Substitutions in an antibody Fv directed at ribosomal protein uL29

The target was uL29, a protein of the large ribosomal subunit, from an Elusimicrobiota bacterium. All structures and changes in binding described here came from computation, not from experiment.

Target sequence: MKKQELKNMTEQELSLNLEESQKTLFGYEIRHRTSPLKNPMEIRTLRRHIARIKTIFKERFNRKDQHGKI

Starting Fv: VH: QVQLVQSGGEVKKPGASVKVSCKASGYTSTNYGMSWVRQAPGQGLEWMGWIVEVLDLKKYAQKVQGRVSMTIDTHTSTANMELRSLRSDDTAVYYCAKEPEDSRELLSNLNLDVWGQGTTVTVSS VL: DVVMTQSPLSLPVTLGQPASISCRSSQSLLDSNGNNLLSWFQQRPGQSPRRLIYKGSNRSSGVPDRFSGSGSGTDFTLKISRVEAEDVGVYYCMQIVTARATFGGGTKVEIK

Predicted complex (target, then binder):
């Protein structure tokens, strides 16, 4: 999913996507150790996706944190 | 159904530290936050801080900033709050509290729906 | 920090009569989605707090419908339509619109 599409998601949509992505990554990591994945780049792509979601949450938190200042 | 079980009460001397633990059970999400609230004897509720470990986000009340540390061990589902340089006015019941399991509002997880039983910390010379 | 002011500090009520508790904030509690990020809590004697209302007017699961929340922006009200003996306790409002949450000072409800 492109970074711009993620930025338009609600907090609820991002949270669900993050949880699903983490579960999928865990499944890939278990499967890869017992039976090599068809495309090992899938783990790297998914890790980058998770990192993008976390960055968006941190950006939104910073705006909320600044809201509590003068 | 989420349950929060806190560690037992403690008596401390001024200048010491205390660590209060809060074990969560009965939830299915790994992306949760935890808030800490205290209540001095005969006083109202005082929010101390909030943590979402998976996002590496924390915020502490100004009154305790610099003296408090909050962590969540996601493997054991245990949150910890450490308060250092204790003073007599830190005597209080300390509560952990978290959002409903299905909220999916990580930045709005201050919806303190589930509360622990409280941990009494007494600071006396 | 956002200051939350509750009134009255003490509210003696007669069983079966209505009760009304006010909470005012030093700034708007509306978020960008139009939600009022204000919750109400009940603390019965000797117990942990219990959430009654979230986002200004939504009752938590298991909360009787005699409890209702209303208001917007900076002025909020918790109403108990007919007070029962089990409603004795201290009631708190709390805002979460900013990164540092704040509680009101509390309103003690007693049966007279």

The site lay mainly on two helical stretches, one bearing E11, Q12, S15, L16, E19 and Q22, the other K54, F57, R60 and F61, and continued through K64 and D65 into the C-terminal tail. Antibody residues are marked VH or VL and numbered sequentially along each chain; unmarked residues are the target's. Each variant was compared with the parent, the best design up to that point.

(1) The first variant changed T to R at VH position 30 and N to D at VH position 111, neither of which had steady target contact. The pair was predicted to be tolerated, and the parent was kept. The new residues also stayed clear of the target, which probably explains why their charges mattered little.

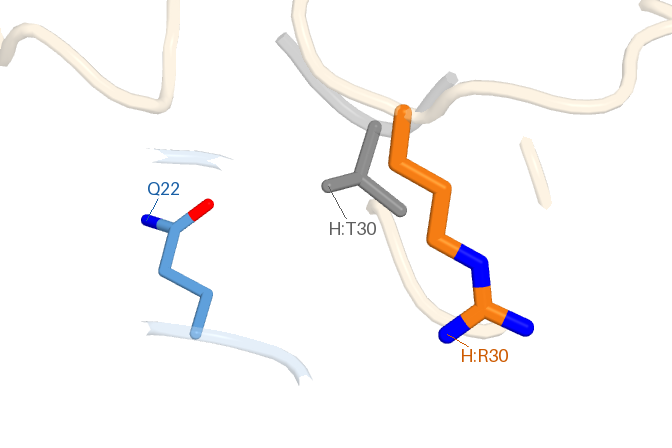
T to R at VH position 30 near Q22, with the old side chain gray, the new one orange and the target blue. In every panel, a dashed line is a polar contact in that particular model; a bond that most other predictions lack is treated as absent in the text.

(2) In VH, L became G at position 106 and I at 107; in VL, Q became N at 27 and V became Q at 97. Both leucines had hydrogen-bonded to E11 through their backbones and together covered S15, F57, R60 and F61, while the VL residues grazed H67. The prediction was severely damaging, with no reliable pose. Glycine may have removed hydrophobic cover from F57 and loosened CDR-H3.

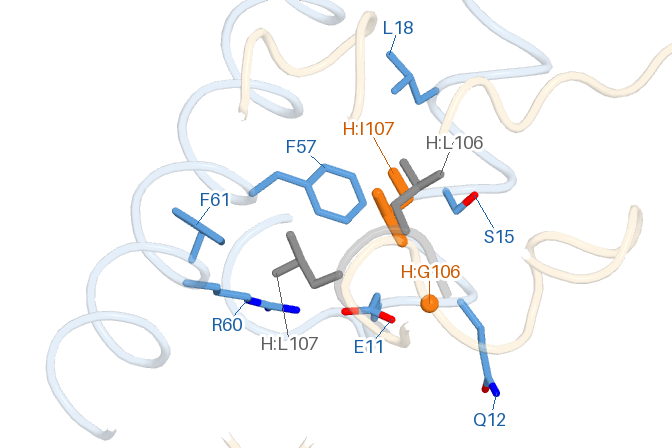
L to G at VH position 106 and L to I at 107, overlaid on the parent's pose beside E11, F57 and F61.

(3) This variant combined L to T at VH position 57, L to I at 106 and S to N at 108 with V to A at VL position 97. The two leucines had rested against F61 and F57, respectively, and the VH S108 backbone had bonded to E11. The set was predicted to be highly damaging. No dependable complex emerged, perhaps because packing on both phenylalanines was disturbed at once.

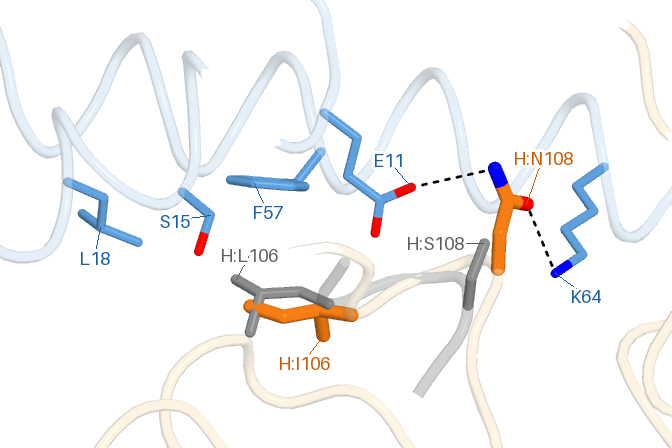
L to I at VH position 106 and S to N at 108, with E11, F57 and K64.

(4) R to S at VH position 104 accompanied E to Y at 105. The arginine had packed on L16 and formed a salt bridge with E19; the glutamate had hydrogen-bonded to Q12 but sat near the like-charged E11. Together they were predicted to be damaging, and the pose became uncertain. Losing the salt bridge may have outweighed any relief of repulsion.

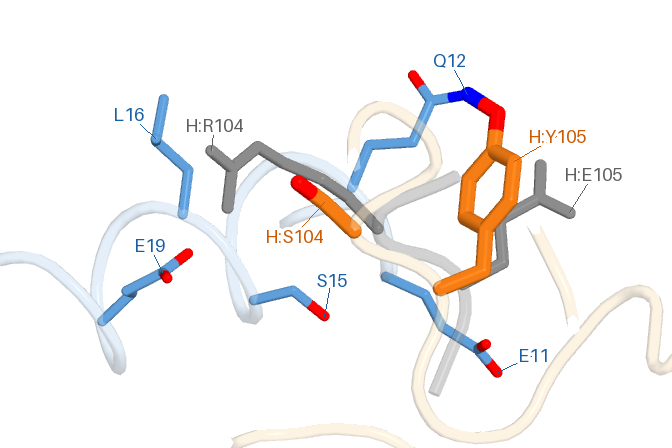
R to S at VH position 104 and E to Y at 105, with E11, Q12, L16 and E19.

(5) The substitutions were D to E at VH position 102, L to I at VH 107 and Q to L at VL 27. The aspartate had no steady contact, the leucine lay against E11, F57, R60 and F61, and the glutamine brushed H67. This variant was predicted to be advantageous and became the parent. VH I107 kept its backbone bonds and all packing except that on E11, VL L27 reached I70, and the VH S108 backbone gained a bond to K64. Added hydrophobic contact with the tail may have helped, although no substitution was tested alone.

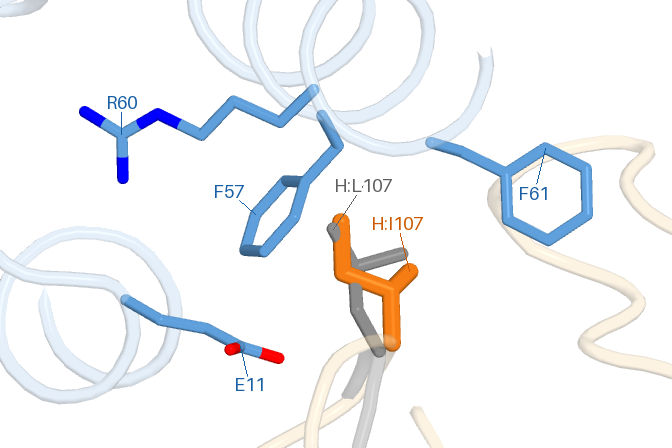
L to I at VH position 107, with E11, F57, R60 and F61.

(6) VH received S to W at position 29 and L to K at 55, and VL received T to S at 98 and A to Y at 99. In that order, the old residues had grazed E19, packed on K54 and F57, met G68, and lain against F61 and D65. The result was predicted to be severely damaging, leaving no credible pose. Lysine beside K54 could have been repelled, and the larger aromatics may have crowded the interface.

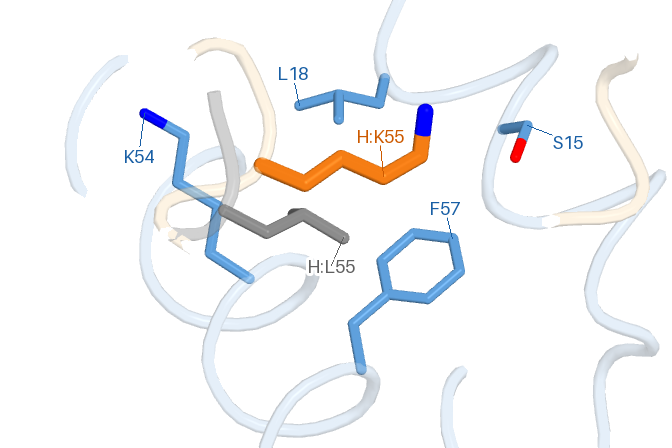
L to K at VH position 55, with K54 and F57.

(7) Next came V to L at VH position 54, S to G at 103 and L to I at 106, with V to P at VL position 97. Only the leucine, on E11, S15 and F57, had made substantial contact. The combination was predicted to be damaging. VH I106 preserved those contacts and VH L54 gained a backbone bond to K54, but VH S108 and VL I96 lost theirs to K64. Glycine and proline may have shifted the loops.

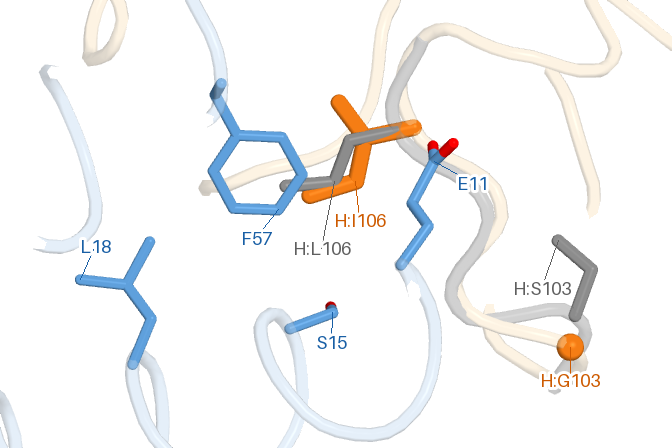
S to G at VH position 103 and L to I at 106, with E11, S15 and F57.

(8) Three VH residues changed: L to R at position 55, L to F at 57 and I to F at 107. Between them they had covered K54, F57, K58, R60 and F61. A heavily damaging effect was predicted, and the Fv could not be placed reliably. The phenylalanines may have been too bulky, and arginine put positive charge beside K54.

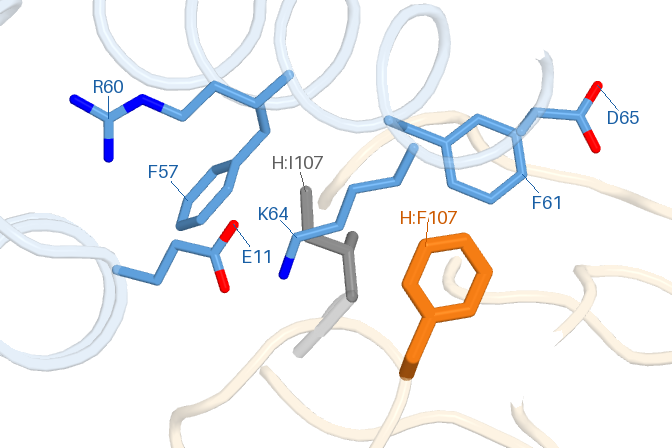
I to F at VH position 107, with E11, F57, R60 and F61.

(9) S to T at VH position 103, which skimmed Q12, was paired with I to P at VL position 96, whose backbone bonded to K64. These were predicted to be tolerated, and the parent stood. Threonine remained peripheral and proline lost the bond, suggesting that this link was dispensable.

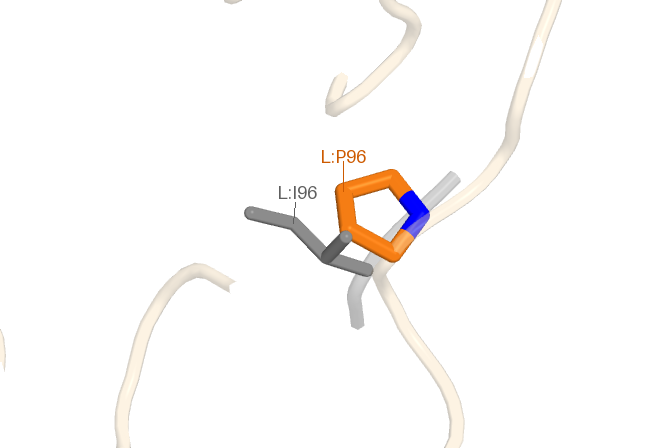
I to P at VL position 96, with no target residue close enough to be drawn.

(10) In VH, V became M at position 54, L became P at 55, D became F at 56 and R became W at 104. VH V54 and VH D56 had been marginal, whereas the leucine packed on K54 and F57 and the arginine engaged Q12, L16 and E19. The changes were predicted to be strongly damaging and gave no trustworthy pose. Proline may have distorted CDR-H2, and tryptophan could not supply a salt bridge.

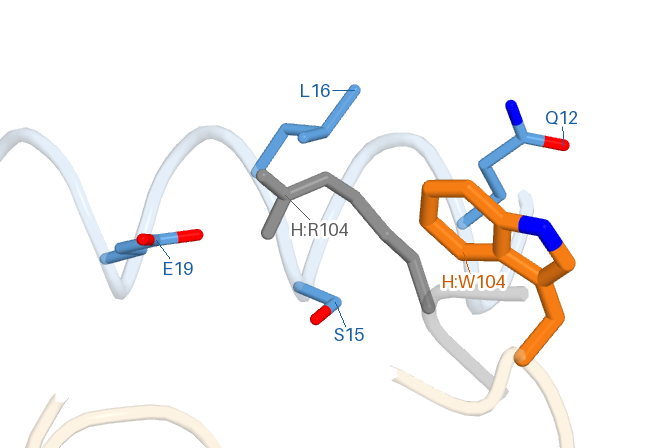
R to W at VH position 104, with Q12, L16 and E19.

(11) R to S at VH position 104, the partner of E19, was combined with I to L at VH 107, which sat on F57, R60 and F61. This was predicted to be damaging. The leucine kept that packing, but it and VH S108 lost their backbone bonds to K64. The serine scarcely reached E11 and Q12, and a new hydrogen bond from VH S29 to E19 apparently did not make up for the missing arginine.

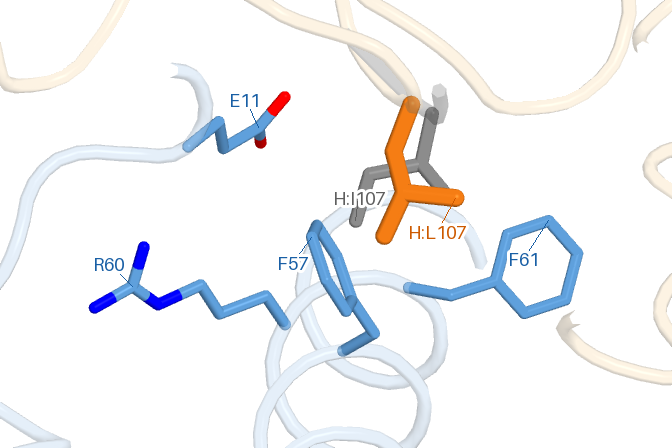
I to L at VH position 107, with E11, F57, R60 and F61.

(12) D to E at VH position 56 and L to R at VH 106 were joined by T to W at VL position 98. The aspartate had grazed K58, the leucine had packed on S15 and F57, and the threonine on G68. The variant was predicted to be severely damaging, with its placement unresolved. Burying arginine against F57, near R60, was a plausible cost, as was the bulk of tryptophan.

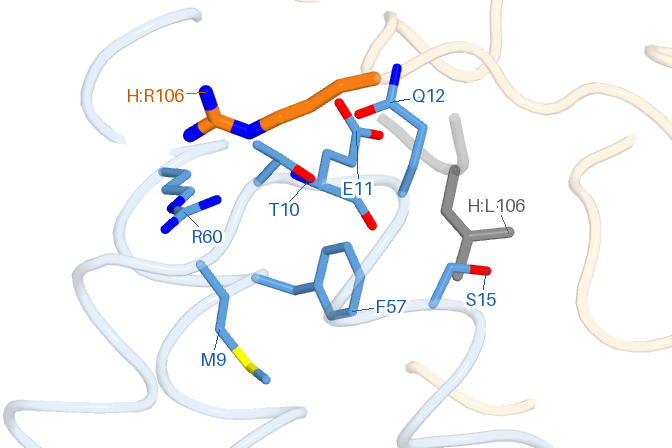
L to R at VH position 106, overlaid on the parent's pose near E11, S15, F57 and R60.

(13) T to R at VH position 30 returned, now with V to L at VH 52; neither old residue contacted the target steadily. The pair was predicted to be advantageous and was carried forward. Neither new residue made steady contact, while VH E105 lost its packing on Q12 and VH S108 its bond to K64. The contacts therefore did not explain the gain.

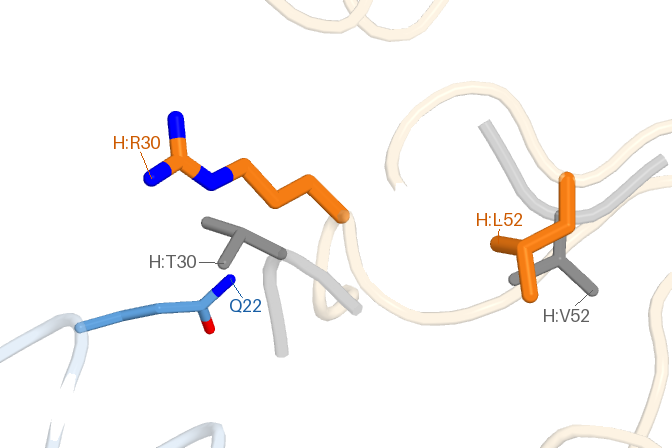
T to R at VH position 30 and V to L at 52, with Q22.

(14) K to Q at VH position 58, L to W at 110 and N to D at 111 came with I to Y at VL position 96. Only the isoleucine had a steady contact, its backbone bond to K64. Predicted to be advantageous, this variant became the parent. That bond disappeared, as did packing on S15 and G68, and VH W110 only brushed I70. However, VH I107 gained packing on E11, VL L27 packed on K69 and the VL S28 backbone bonded to K69. The benefit may have been indirect, through a better seating of the tail against VL.

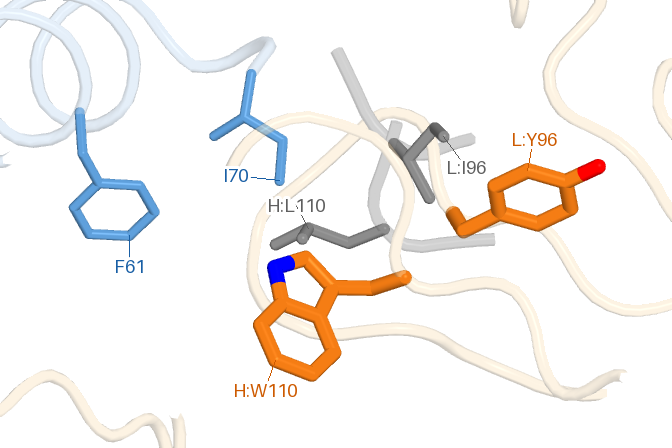
L to W at VH position 110 and I to Y at VL position 96, with F61 and I70.

(15) VH took D to G at position 56, R to S at 104 and S to N at 108, and VL took V to A at 97. The old residues had, respectively, grazed K58, engaged Q12, L16 and E19, bonded to E11, and held K69 and I70. The prediction was strongly damaging. VH S104 bonded to S15 and VH N108 to E11 and K64, but the E19 salt bridge, the packing of VL position 97 on K69 and the backbone bonds from VH 106–108 to E11 were lost. The new bonds probably anchored CDR-H3 less well.

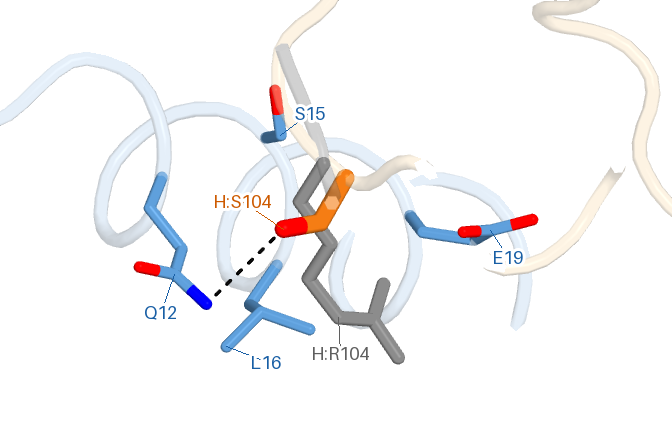
R to S at VH position 104, with Q12, S15, L16 and E19.

(16) In VH, Y became E at position 32, L became E at 55, L became V at 57 and I became L at 107. The tyrosine had hydrogen-bonded to S15, and the others had packed around F57 and F61. This set was predicted to be highly damaging, and no firm pose resulted. Despite the nearby K54 and K58, glutamate at VH 55 may have been a poor substitute for nonpolar packing.

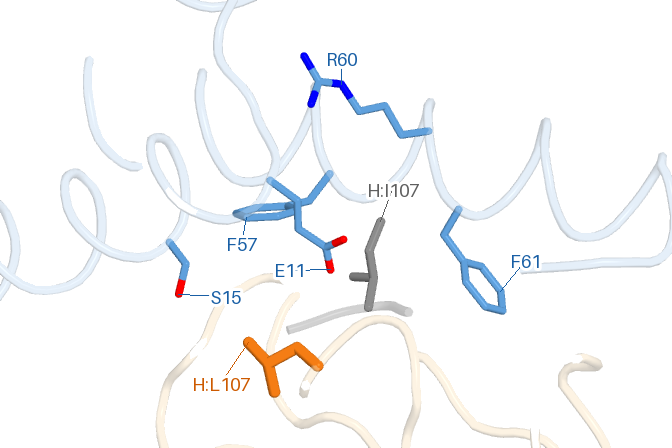
I to L at VH position 107, overlaid on the parent's pose with E11, F57, R60 and F61.

The best design was variant 14, which also carried the substitutions of variants 5 and 13. It was predicted to bind far better than the starting Fv, with a confidently modelled interface.

Final Fv: VH: QVQLVQSGGEVKKPGASVKVSCKASGYTSRNYGMSWVRQAPGQGLEWMGWILEVLDLQKYAQKVQGRVSMTIDTHTSTANMELRSLRSDDTAVYYCAKEPEESRELISNWDLDVWGQGTTVTVSS VL: DVVMTQSPLSLPVTLGQPASISCRSSLSLLDSNGNNLLSWFQQRPGQSPRRLIYKGSNRSSGVPDRFSGSGSGTDFTLKISRVEAEDVGVYYCMQYVTARATFGGGTKVEIK

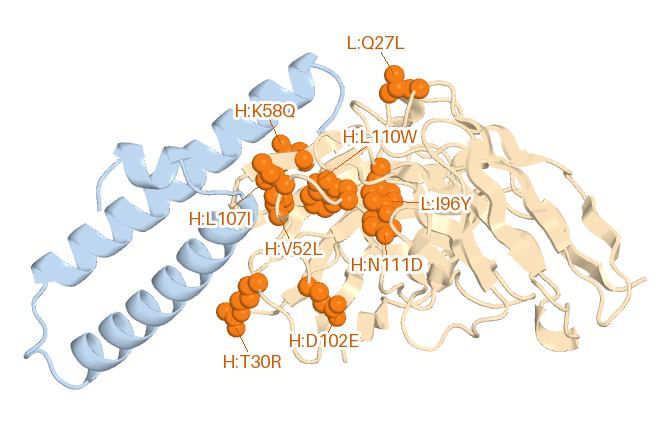
The final complex, with the target pale blue, the Fv pale orange and side chains differing from the start as orange spheres.

The predictions favored a hydrophobic core over F57 and F61, made of VH W50, leucines at VH 55, 57 and 106, and isoleucine or leucine at VH 107. Polar anchors surrounded it: VH R104 paired with E19, VH K59 with D65, VH N31 and VH Y32 bonded to Q22 and S15, and the backbone of VH 106–108 held E11. At the tail, the favored arrangement placed VL L27, VL V97 and VL A99 against K69 and I70, supported by backbone hydrogen bonds.

The predictions disfavored charge or proline at VH 55, glycine or arginine at VH 106, added aromatic bulk at VH 57 or 107, and every variant lacking VH R104, although each was tested alongside other substitutions. Gains came with the core and salt bridges preserved and with changes made mostly at the margins of the interface.